# Small Replacements at a Nanobody Interface on Aspartate 1-Decarboxylase

Let's begin with the target, aspartate 1-decarboxylase, the enzyme that turns aspartate into beta-alanine. Our binder was a nanobody, a single antibody domain that reaches its target mostly through three loops, CDR1, CDR2 and CDR3. Every structure here, and every gain, loss or tie, was computed; none was measured in a laboratory.

Target sequence: MMRTLFKSKIHRATVTQADLHYVGSVTVDAALMEAADLLPGELVHIVDIDNGARLETYVIEGERGSGVIGINGAAAHLVHPGDLVILISYAQVDDAEARAFVPRVVHVDADNRIVALGSDASAPVPGSRTERSPQAVVAGG

Starting nanobody sequence: QVQLQESGGGLVQAGGSLRLSCAASGSSLSSFPSTWYRQAPGKQREWVATMFTTGREAYASSVEGRFTLSRDNAKNTVYLQMNSLKPEDTAVYYCNLWNRRSDYWGQGTQVTVSS

In silico complex, binder last:
């Protein structure tokens, strides 16, 4: 049995541009693509934190180190420059391997520079006082 | 079983250099991304640099241009060359390997940069 599991996400990135007149896609800084294990043409889901929209599209490579998150095509009606988004990728994983599968989480700052890489899907933005983990409380050390 | 061992930390004056090593056993470093993190007292662990399987590298903006990754596949070891060190670089440095099944961490090596 194959399971669809969360593979990677770019958590709370800032949309830098949106253009209705480009072919539908999302342009992503190549450094973020590598950090999130994304290939050009790979399917991603986009969740807009500011308005709750969810859509799916494919990734195209943006200039490395630019911080670009460019919403192209019809998605620009839903997702606007300045919005916070989560870009989420999934993998098909065999059931036996799924039990130990470890995803990749990319945390970024307001300029979309990487500030943390990890594997905890429930981890809040580092330093945030308003975002909370939905998972079990870790006992104090 | 995958094990990671960091070494090369120590005390150095500002402007100095150190080279950290992360030796791996039980998995090949060339097959999966390897990452350096650091944690200063009272702060959260922060990402420093990642070597991808392609050999491409990514660096935190605070270290870019000063720190350089390299890998010796024969020794199954990744290195972090740290130049132009600043007191802000003082932290415990951790090596991490992500193999799509598990995150593996070393014990850490202390780097202290005096002013």
């Amino acid at each position: 049995m194959m399971r669809t599991l969360f593979k990677s996400k770019i958590h709370r990135a800032t949309v830098t541009q949106a253009d209705l007149h480009y072919v539908g896609s999302v342009t992503v800084d190549a450094a973020l693509m590598e950090a999130a294990d994304l290939l050009p043409g790979e399917l991603v889901h986009i969740v807009d934190i500011d308005n709750g929209a969810r859509l799916e599209t494919y990734v195209i490579e943006g200039e490395r180190g630019s911080g670009v998150i460019g919403i192209n095509g019809a998605a620009a009606h839903l997702v606007h420059p300045g919005d916070l988004v989560i870009l989420i990728s999934y993998a098909q994983v065999d059931d036996a391997e799924a039990r130990a599968f470890v995803p990749r989480v990319v945390h970024v700052d307001a300029d979309n520079r990487i500030v943390a890489l990890g594997s905890d899907a429930s981890a809040p933005v580092p330093g945030s006082r308003t975002e909370r983990s939905p998972q079990a409380v870790v006992a104090g050390g | 079983q995958v094990q990671l061992q960091e070494s090369g930390g120590g005390l150095v004056q500002a402007g100095g250099s150190l080279r950290l090593s992360c030796a791996a056993s039980g998995s090949s470093l060339s097959s999966f991304p390897s990452t350096w993190y650091r944690q200063a007292p009272g702060k959260q662990r922060e990402w420093v640099a990642t070597m991808f399987t392609t050999g491409r590298e990514a660096y935190a903006s605070s270290v870019e241009g000063r720190f350089t990754l390299s890998r010796d596949n024969a020794k199954n070891t990744v290195y972090l060359q740290m130049n132009s060190l600043k007191p802000e670089d003082t932290a415990v440095y951790y090596c991490n390997l992500w193999n799509r099944r598990s995150d593996y961490w070393g014990q850490g090596t202390q780097v202290t940069v005096s002013s």

Residues are counted straight along each chain, so the nanobody numbers don't follow an antibody scheme.

How did the starting design sit? From the framework, the binder's Trp47 lay along a target strand, against Ile114, Val115, Ala116 and Leu117, while the side chain of its Tyr37 hydrogen-bonded to the backbone of Leu117. In CDR2, Thr50 also met Leu117, Phe52 covered the target's Glu34 and Ala35, and Arg56 sat near the target's Arg64, positive beside positive.

CDR3 did much of the remaining work. Trp98 rested on the target's Val102, Pro103 and Arg104, and its side chain hydrogen-bonded to the backbone of Val102. Arg100 paired backbone to backbone with that same valine, Arg101 formed a salt bridge with Glu97, and Asp103 hydrogen-bonded to Ser119.

Each round made its replacements on the best design so far, which I'll call the reference. Only a predicted improvement earned a new reference.

## Round 1: F52L

This round put leucine at position 52, in CDR2. As long as F52L was included, the binder was predicted to underperform the reference, so the start stayed in place. Phe52 had covered the target's Glu34 and Ala35; the model could not place Leu52 reliably. Leucine is greasy but lacks an aromatic ring, and losing that flat surface may have hurt.

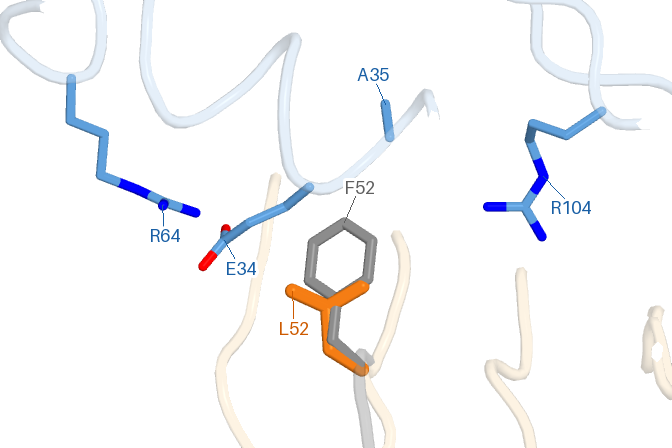
Close-up of F52L laid onto the earlier design's pose, with the old side chain gray, the new one orange, and the target's Glu34, Ala35, Arg64 and Arg104 blue. Throughout, dashed lines are the polar contacts of just the one model drawn; only those that persist from model to model count as bonds in the text.

## Round 2: F52G/R56L

Two CDR2 residues changed together, Phe52 to glycine and Arg56 to leucine. Here F52G/R56L lowered predicted binding, and the reference was kept. Phe52 had lain on Glu34 and Ala35, and Arg56 had faced the target's like-charged Arg64. Neither newcomer had a dependable position. Glycine has no side chain to cover anything, a likely handicap, but the pair can't be split.

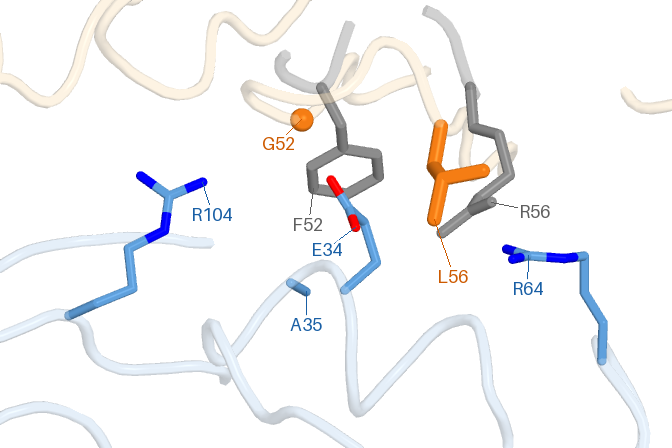
Close-up of R56L/F52G, with the target's Glu34, Ala35, Arg64 and Arg104 drawn.

## Round 3: S102L

Now to CDR3, where Ser102 became leucine. The takeaway for S102L: predicted binding deteriorated, and the reference stood. Ser102 had only grazed the target's Ala100 and Val102, so there was little contact to lose. Leu102 had no trustworthy placement, and the contacts don't explain why a bigger, greasy side chain fared worse beside those two small, nonpolar residues.

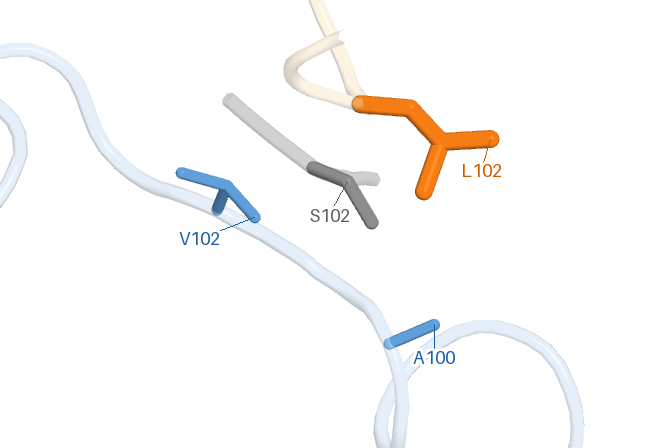
Close-up of S102L, with the target's Ala100 and Val102 drawn.

## Round 4: R56V/R100L

This round removed two positive charges, Arg56 in CDR2 and Arg100 in CDR3, for valine and leucine. Our model estimated that R56V/R100L diminished binding, so nothing carried forward. Arg56 had sat near the target's Arg64, and Arg100 had paired through its backbone with Val102. Neither new residue was placed with any certainty. Removing like charge at 56 might have been expected to help, so the contacts leave this decline unexplained.

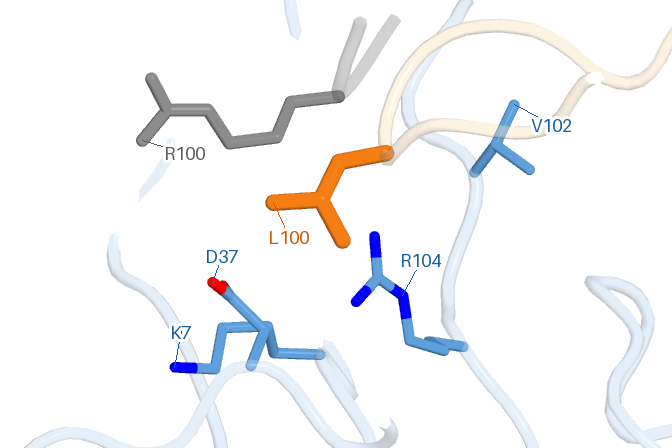
Close-up of R100L, with the target's Lys7, Asp37, Val102 and Arg104 drawn.

## Round 5: Y59V/S102D

Tyr59 in CDR2 became valine, and Ser102 in CDR3 became aspartate. As long as Y59V/S102D was included, the binder was predicted to underperform the reference, which remained the start. Tyr59 had held no lasting contact with the target, and Ser102 had merely brushed Ala100 and Val102. The modelled positions of both new side chains were unreliable, so the contacts can't say which replacement mattered.

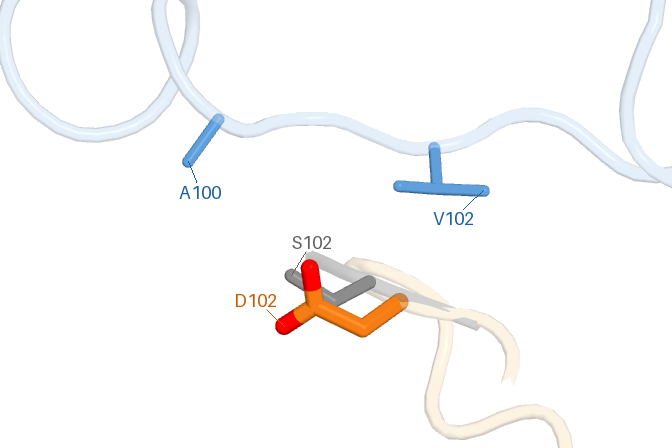
Close-up of S102D, with the target's Ala100 and Val102 drawn.

## Round 6: F52V

Back to position 52 in CDR2, this time with valine alone. Here F52V lowered predicted binding, and the reference held. Phe52's cover over the target's Glu34 and Ala35 was again at stake, and Val52 could not be placed with confidence. Valine is nonpolar, like phenylalanine, but much smaller and without a ring, so it probably covered less.

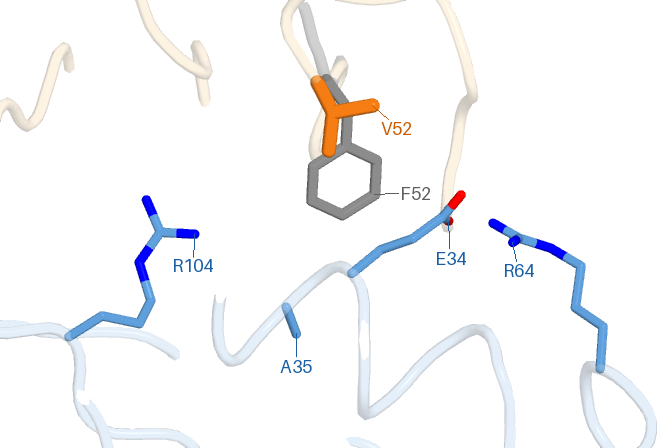
Close-up of F52V laid onto the earlier design's pose, with the target's Glu34, Ala35, Arg64 and Arg104 drawn.

## Round 7: S102R

Position 102 in CDR3 came up again, with arginine. The takeaway for S102R: predicted binding improved by a wide margin, and this became the new reference. Where Ser102 had just skimmed Ala100 and Val102, Arg102 settled against the target's Ala100. A longer side chain can reach more surface, which may have helped, though one modest contact hardly accounts for so large a gain.

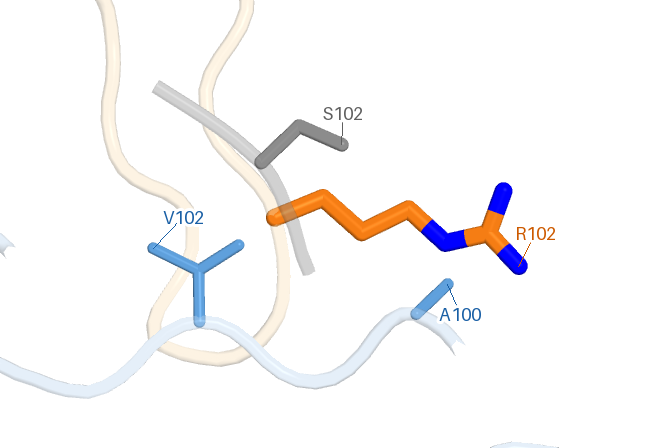
Close-up of S102R, with the target's Ala100 and Val102 drawn.

## Round 8: R56E/W98M

With Arg102 in place, Arg56 in CDR2 became glutamate and Trp98 in CDR3 became methionine. Our model estimated that R56E/W98M greatly diminished binding, so the reference stayed. Arg56 had lain against the target's like-charged Arg64. Trp98 had touched Asp37 and Arg104, and its side chain had hydrogen-bonded to Val102's backbone. Neither replacement was confidently positioned. Methionine can't offer tryptophan's ring or its side-chain hydrogen bond, a plausible cost, but the two effects weren't separated.

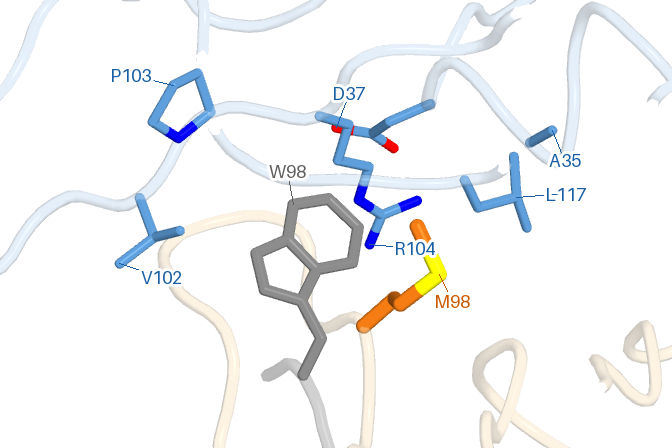
Close-up of W98M, with the target's Ala35, Asp37, Val102, Pro103, Arg104 and Leu117 drawn.

## Round 9: R56N

Next, Arg56 in CDR2 was replaced on its own, by asparagine. As long as R56N was included, the binder was predicted to outbind the reference, and it took over that role. Arg56 had pressed against Arg64, positive on positive. Asn56 made only light contact with the target's Glu34 and Arg64. Asparagine is neutral, so relief from that repulsion may have outweighed the lost contact.

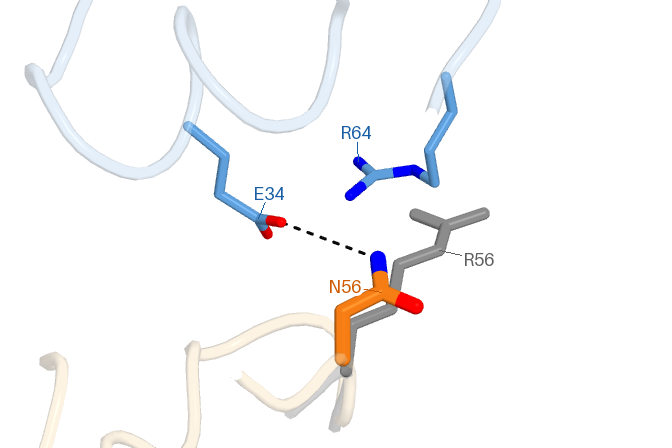
Close-up of R56N, with the target's Glu34 and Arg64 drawn.

## Round 10: N56Q/A58S

Two more CDR2 replacements followed, the new Asn56 to glutamine and Ala58 to serine. Here N56Q/A58S lowered predicted binding, so Asn56 and Ala58 stayed. Gln56 rested more fully on the target's Arg64, and Ser58 grazed Ile114 just as Ala58 had. The binder's Thr53 even gained hydrogen bonds to Glu34, one from its backbone. On contacts alone this looked no poorer, so the decline is unexplained.

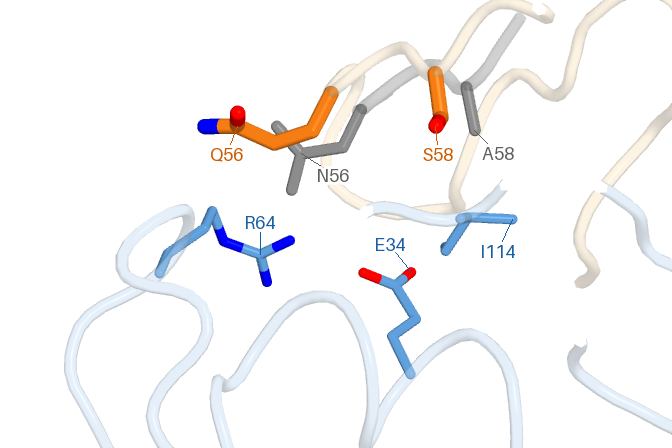
Close-up of N56Q/A58S, with the target's Glu34, Arg64 and Ile114 drawn.

## Round 11: P33D/T54S

Pro33 in CDR1 became aspartate, and Thr54 in CDR2 became serine. The takeaway for P33D/T54S: predicted binding improved by a wide margin, and both replacements joined the reference. Pro33 had held no lasting contact, while Asp33 formed a salt bridge with the target's Arg104. Ser54 kept Thr54's hydrogen bond to Glu34 but lost its packing there. Trp98 also let go of Asp37, and Arg101 of Phe101. Opposite charges at 33 and Arg104 offer a likely reason, though the two replacements were never tested apart.

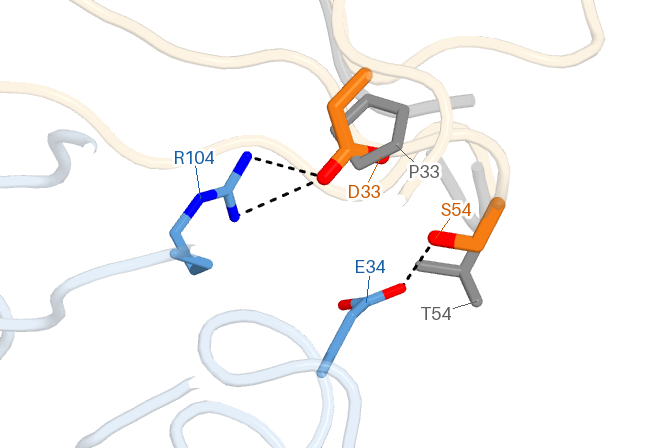
Close-up of T54S/P33D, with the target's Glu34 and Arg104 drawn.

## Round 12: R102K

In CDR3, Arg102 gave way to lysine. Our model estimated that R102K did not appreciably change binding, so Arg102 was retained. Both side chains only skimmed the target's Ala100 and Val102. Lysine is also long and positively charged, which may be why the swap made so little difference.

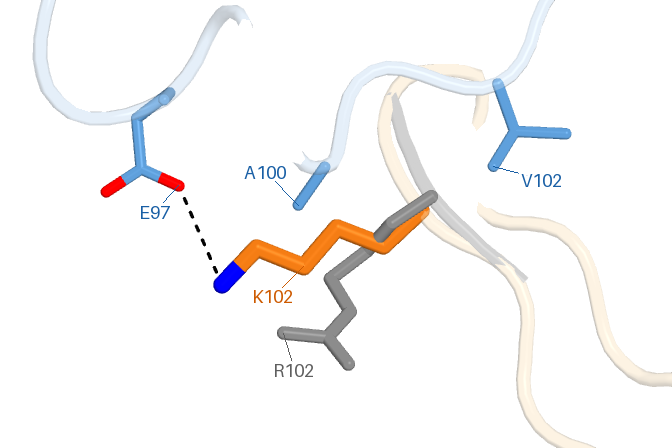
Close-up of R102K, with the target's Glu97, Ala100 and Val102 drawn.

## Round 13: F52H/D103F

Phe52 in CDR2 became histidine, and Asp103 in CDR3 became phenylalanine. As long as F52H/D103F was included, the binder was predicted to underperform the reference badly, and neither was kept. His52 still covered the target's Glu34 and Ala35 but lost Leu117, which Phe52 had also reached. Phe103 stayed on Val102 and added Ser119, while Arg101 lost its backbone pairing with Val102. Histidine is smaller and more polar than phenylalanine, a poorer match for Leu117, but the shares of blame are unknown.

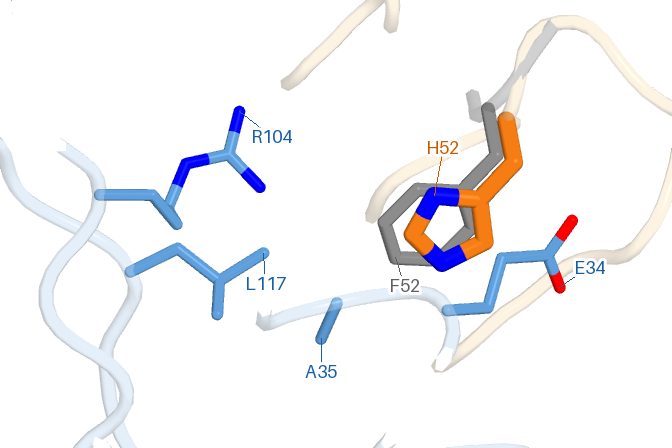
Close-up of F52H, with the target's Glu34, Ala35, Arg104 and Leu117 drawn.

## Round 14: F52Y/W98F

Two aromatic residues were exchanged for other aromatics, Phe52 in CDR2 for tyrosine and Trp98 in CDR3 for phenylalanine. Here F52Y/W98F lowered predicted binding, so the reference was unchanged. Tyr52 kept all of Phe52's contacts, with Glu34, Ala35 and Leu117. Phe98 still lay on the target's Val102 and Arg104 but lost the hydrogen bond to Val102's backbone, since its side chain has no polar group. The whole pose also shifted, bringing the binder's Arg100 near the like-charged Arg104. The lost bond may have contributed.

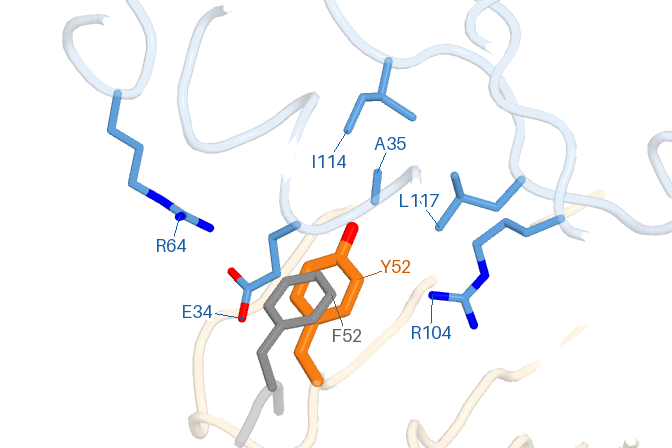
Close-up of F52Y, with the target's Glu34, Ala35, Arg64, Arg104, Ile114 and Leu117 drawn.

## Round 15: R101N

Arg101 in CDR3 was replaced by asparagine. The takeaway for R101N: predicted binding held about steady, and Arg101 stayed. In the reference, this residue paired with the target's Val102 backbone to backbone, and Asn101 did the same. Because the side chain takes no part in that pairing, changing it probably cost little.

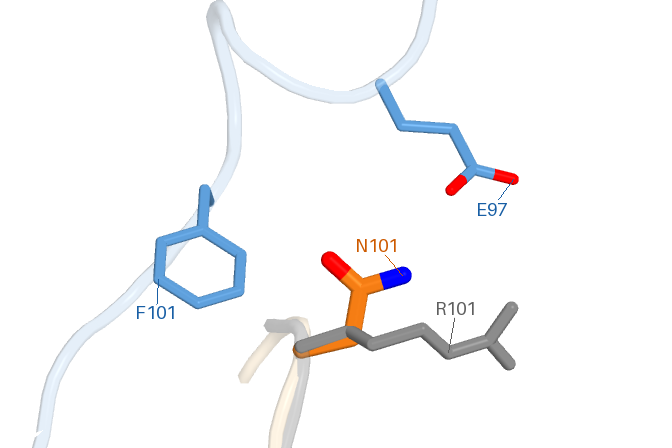
Close-up of R101N, with the target's Glu97 and Phe101 drawn.

## Round 16: R100N/D103E

Both replacements were in CDR3, Arg100 to asparagine and Asp103 to glutamate. Our model estimated that R100N/D103E diminished binding, and the reference was kept. Arg100 had held a salt bridge with the target's Asp37. Asn100 instead touched Phe101 and hydrogen-bonded with Val102's backbone, through both its own backbone and its side chain. Glu103 stayed on Val102 and gained a hydrogen bond to Ser119; Trp98 gained Pro103, but Arg101 lost its pairing with Val102. Neutral asparagine can't form a salt bridge, perhaps the costliest loss.

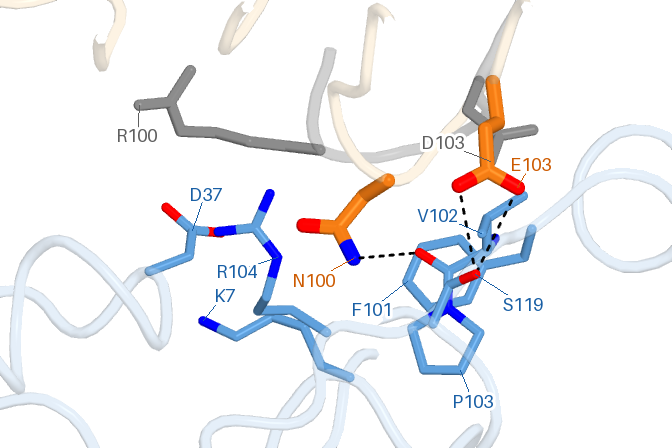
Close-up of R100N/D103E, with the target's Lys7, Asp37, Phe101, Val102, Pro103, Arg104 and Ser119 drawn.

## The design that came through

The overall best was the reference set in round 11, carrying P33D, T54S, R56N and S102R. It was predicted to bind far better than the start, with a confidently modelled interface.

Final nanobody sequence: QVQLQESGGGLVQAGGSLRLSCAASGSSLSSFDSTWYRQAPGKQREWVATMFTSGNEAYASSVEGRFTLSRDNAKNTVYLQMNSLKPEDTAVYYCNLWNRRRDYWGQGTQVTVSS

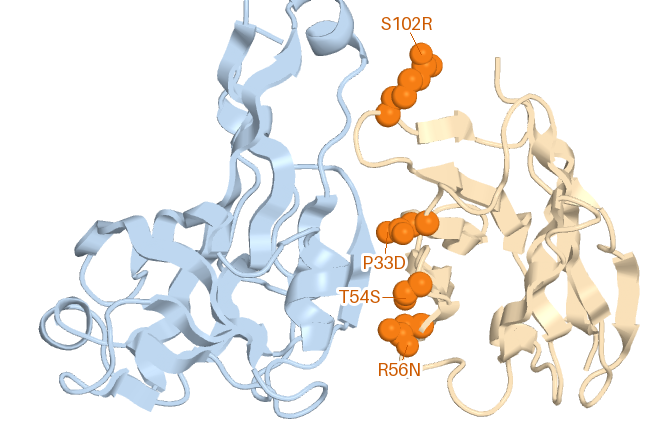
The whole final complex, with the target pale blue, the binder pale orange, and the side chains that differ from the start shown as orange spheres.

## What this target wants from a binder

The predictions favor a large, nonpolar aromatic at binder position 52, over the target's Glu34, Ala35 and Leu117. Leucine and valine each fell short alone; glycine, histidine and tyrosine did so only in company, so the case against them is weaker. Tryptophan looks best at 98, where it combines packing with a hydrogen bond to Val102's backbone, but methionine and phenylalanine were tested only in pairs.

Charge deserves equal care. Position 102 favors a long, positive side chain: arginine brought a large predicted gain and lysine matched it, while leucine fell short, as did aspartate in a pair. Arginine at 100 suits the target's Asp37, and aspartate at 33 suits Arg104, though both lessons rest on paired replacements. At 56, near Arg64, neutral asparagine was favored over arginine; glutamine did worse, but alongside A58S.

Serine at 54 keeps a hydrogen bond to Glu34. Position 101 tolerates asparagine while its backbone pairing with Val102 survives. Aspartate at 103 is the tentative choice, since phenylalanine and glutamate both arrived with partners. Tyr37, Trp47 and Thr50, which meet the strand around Leu117, were never varied, so keeping them is the cautious course.

What to avoid, then, is shrinking the aromatic at 52, setting positive charge against Arg64, or giving up the positive charge at 102. And extra contacts alone are no guarantee: rounds 10 and 16 both gained some and were still predicted to bind less well.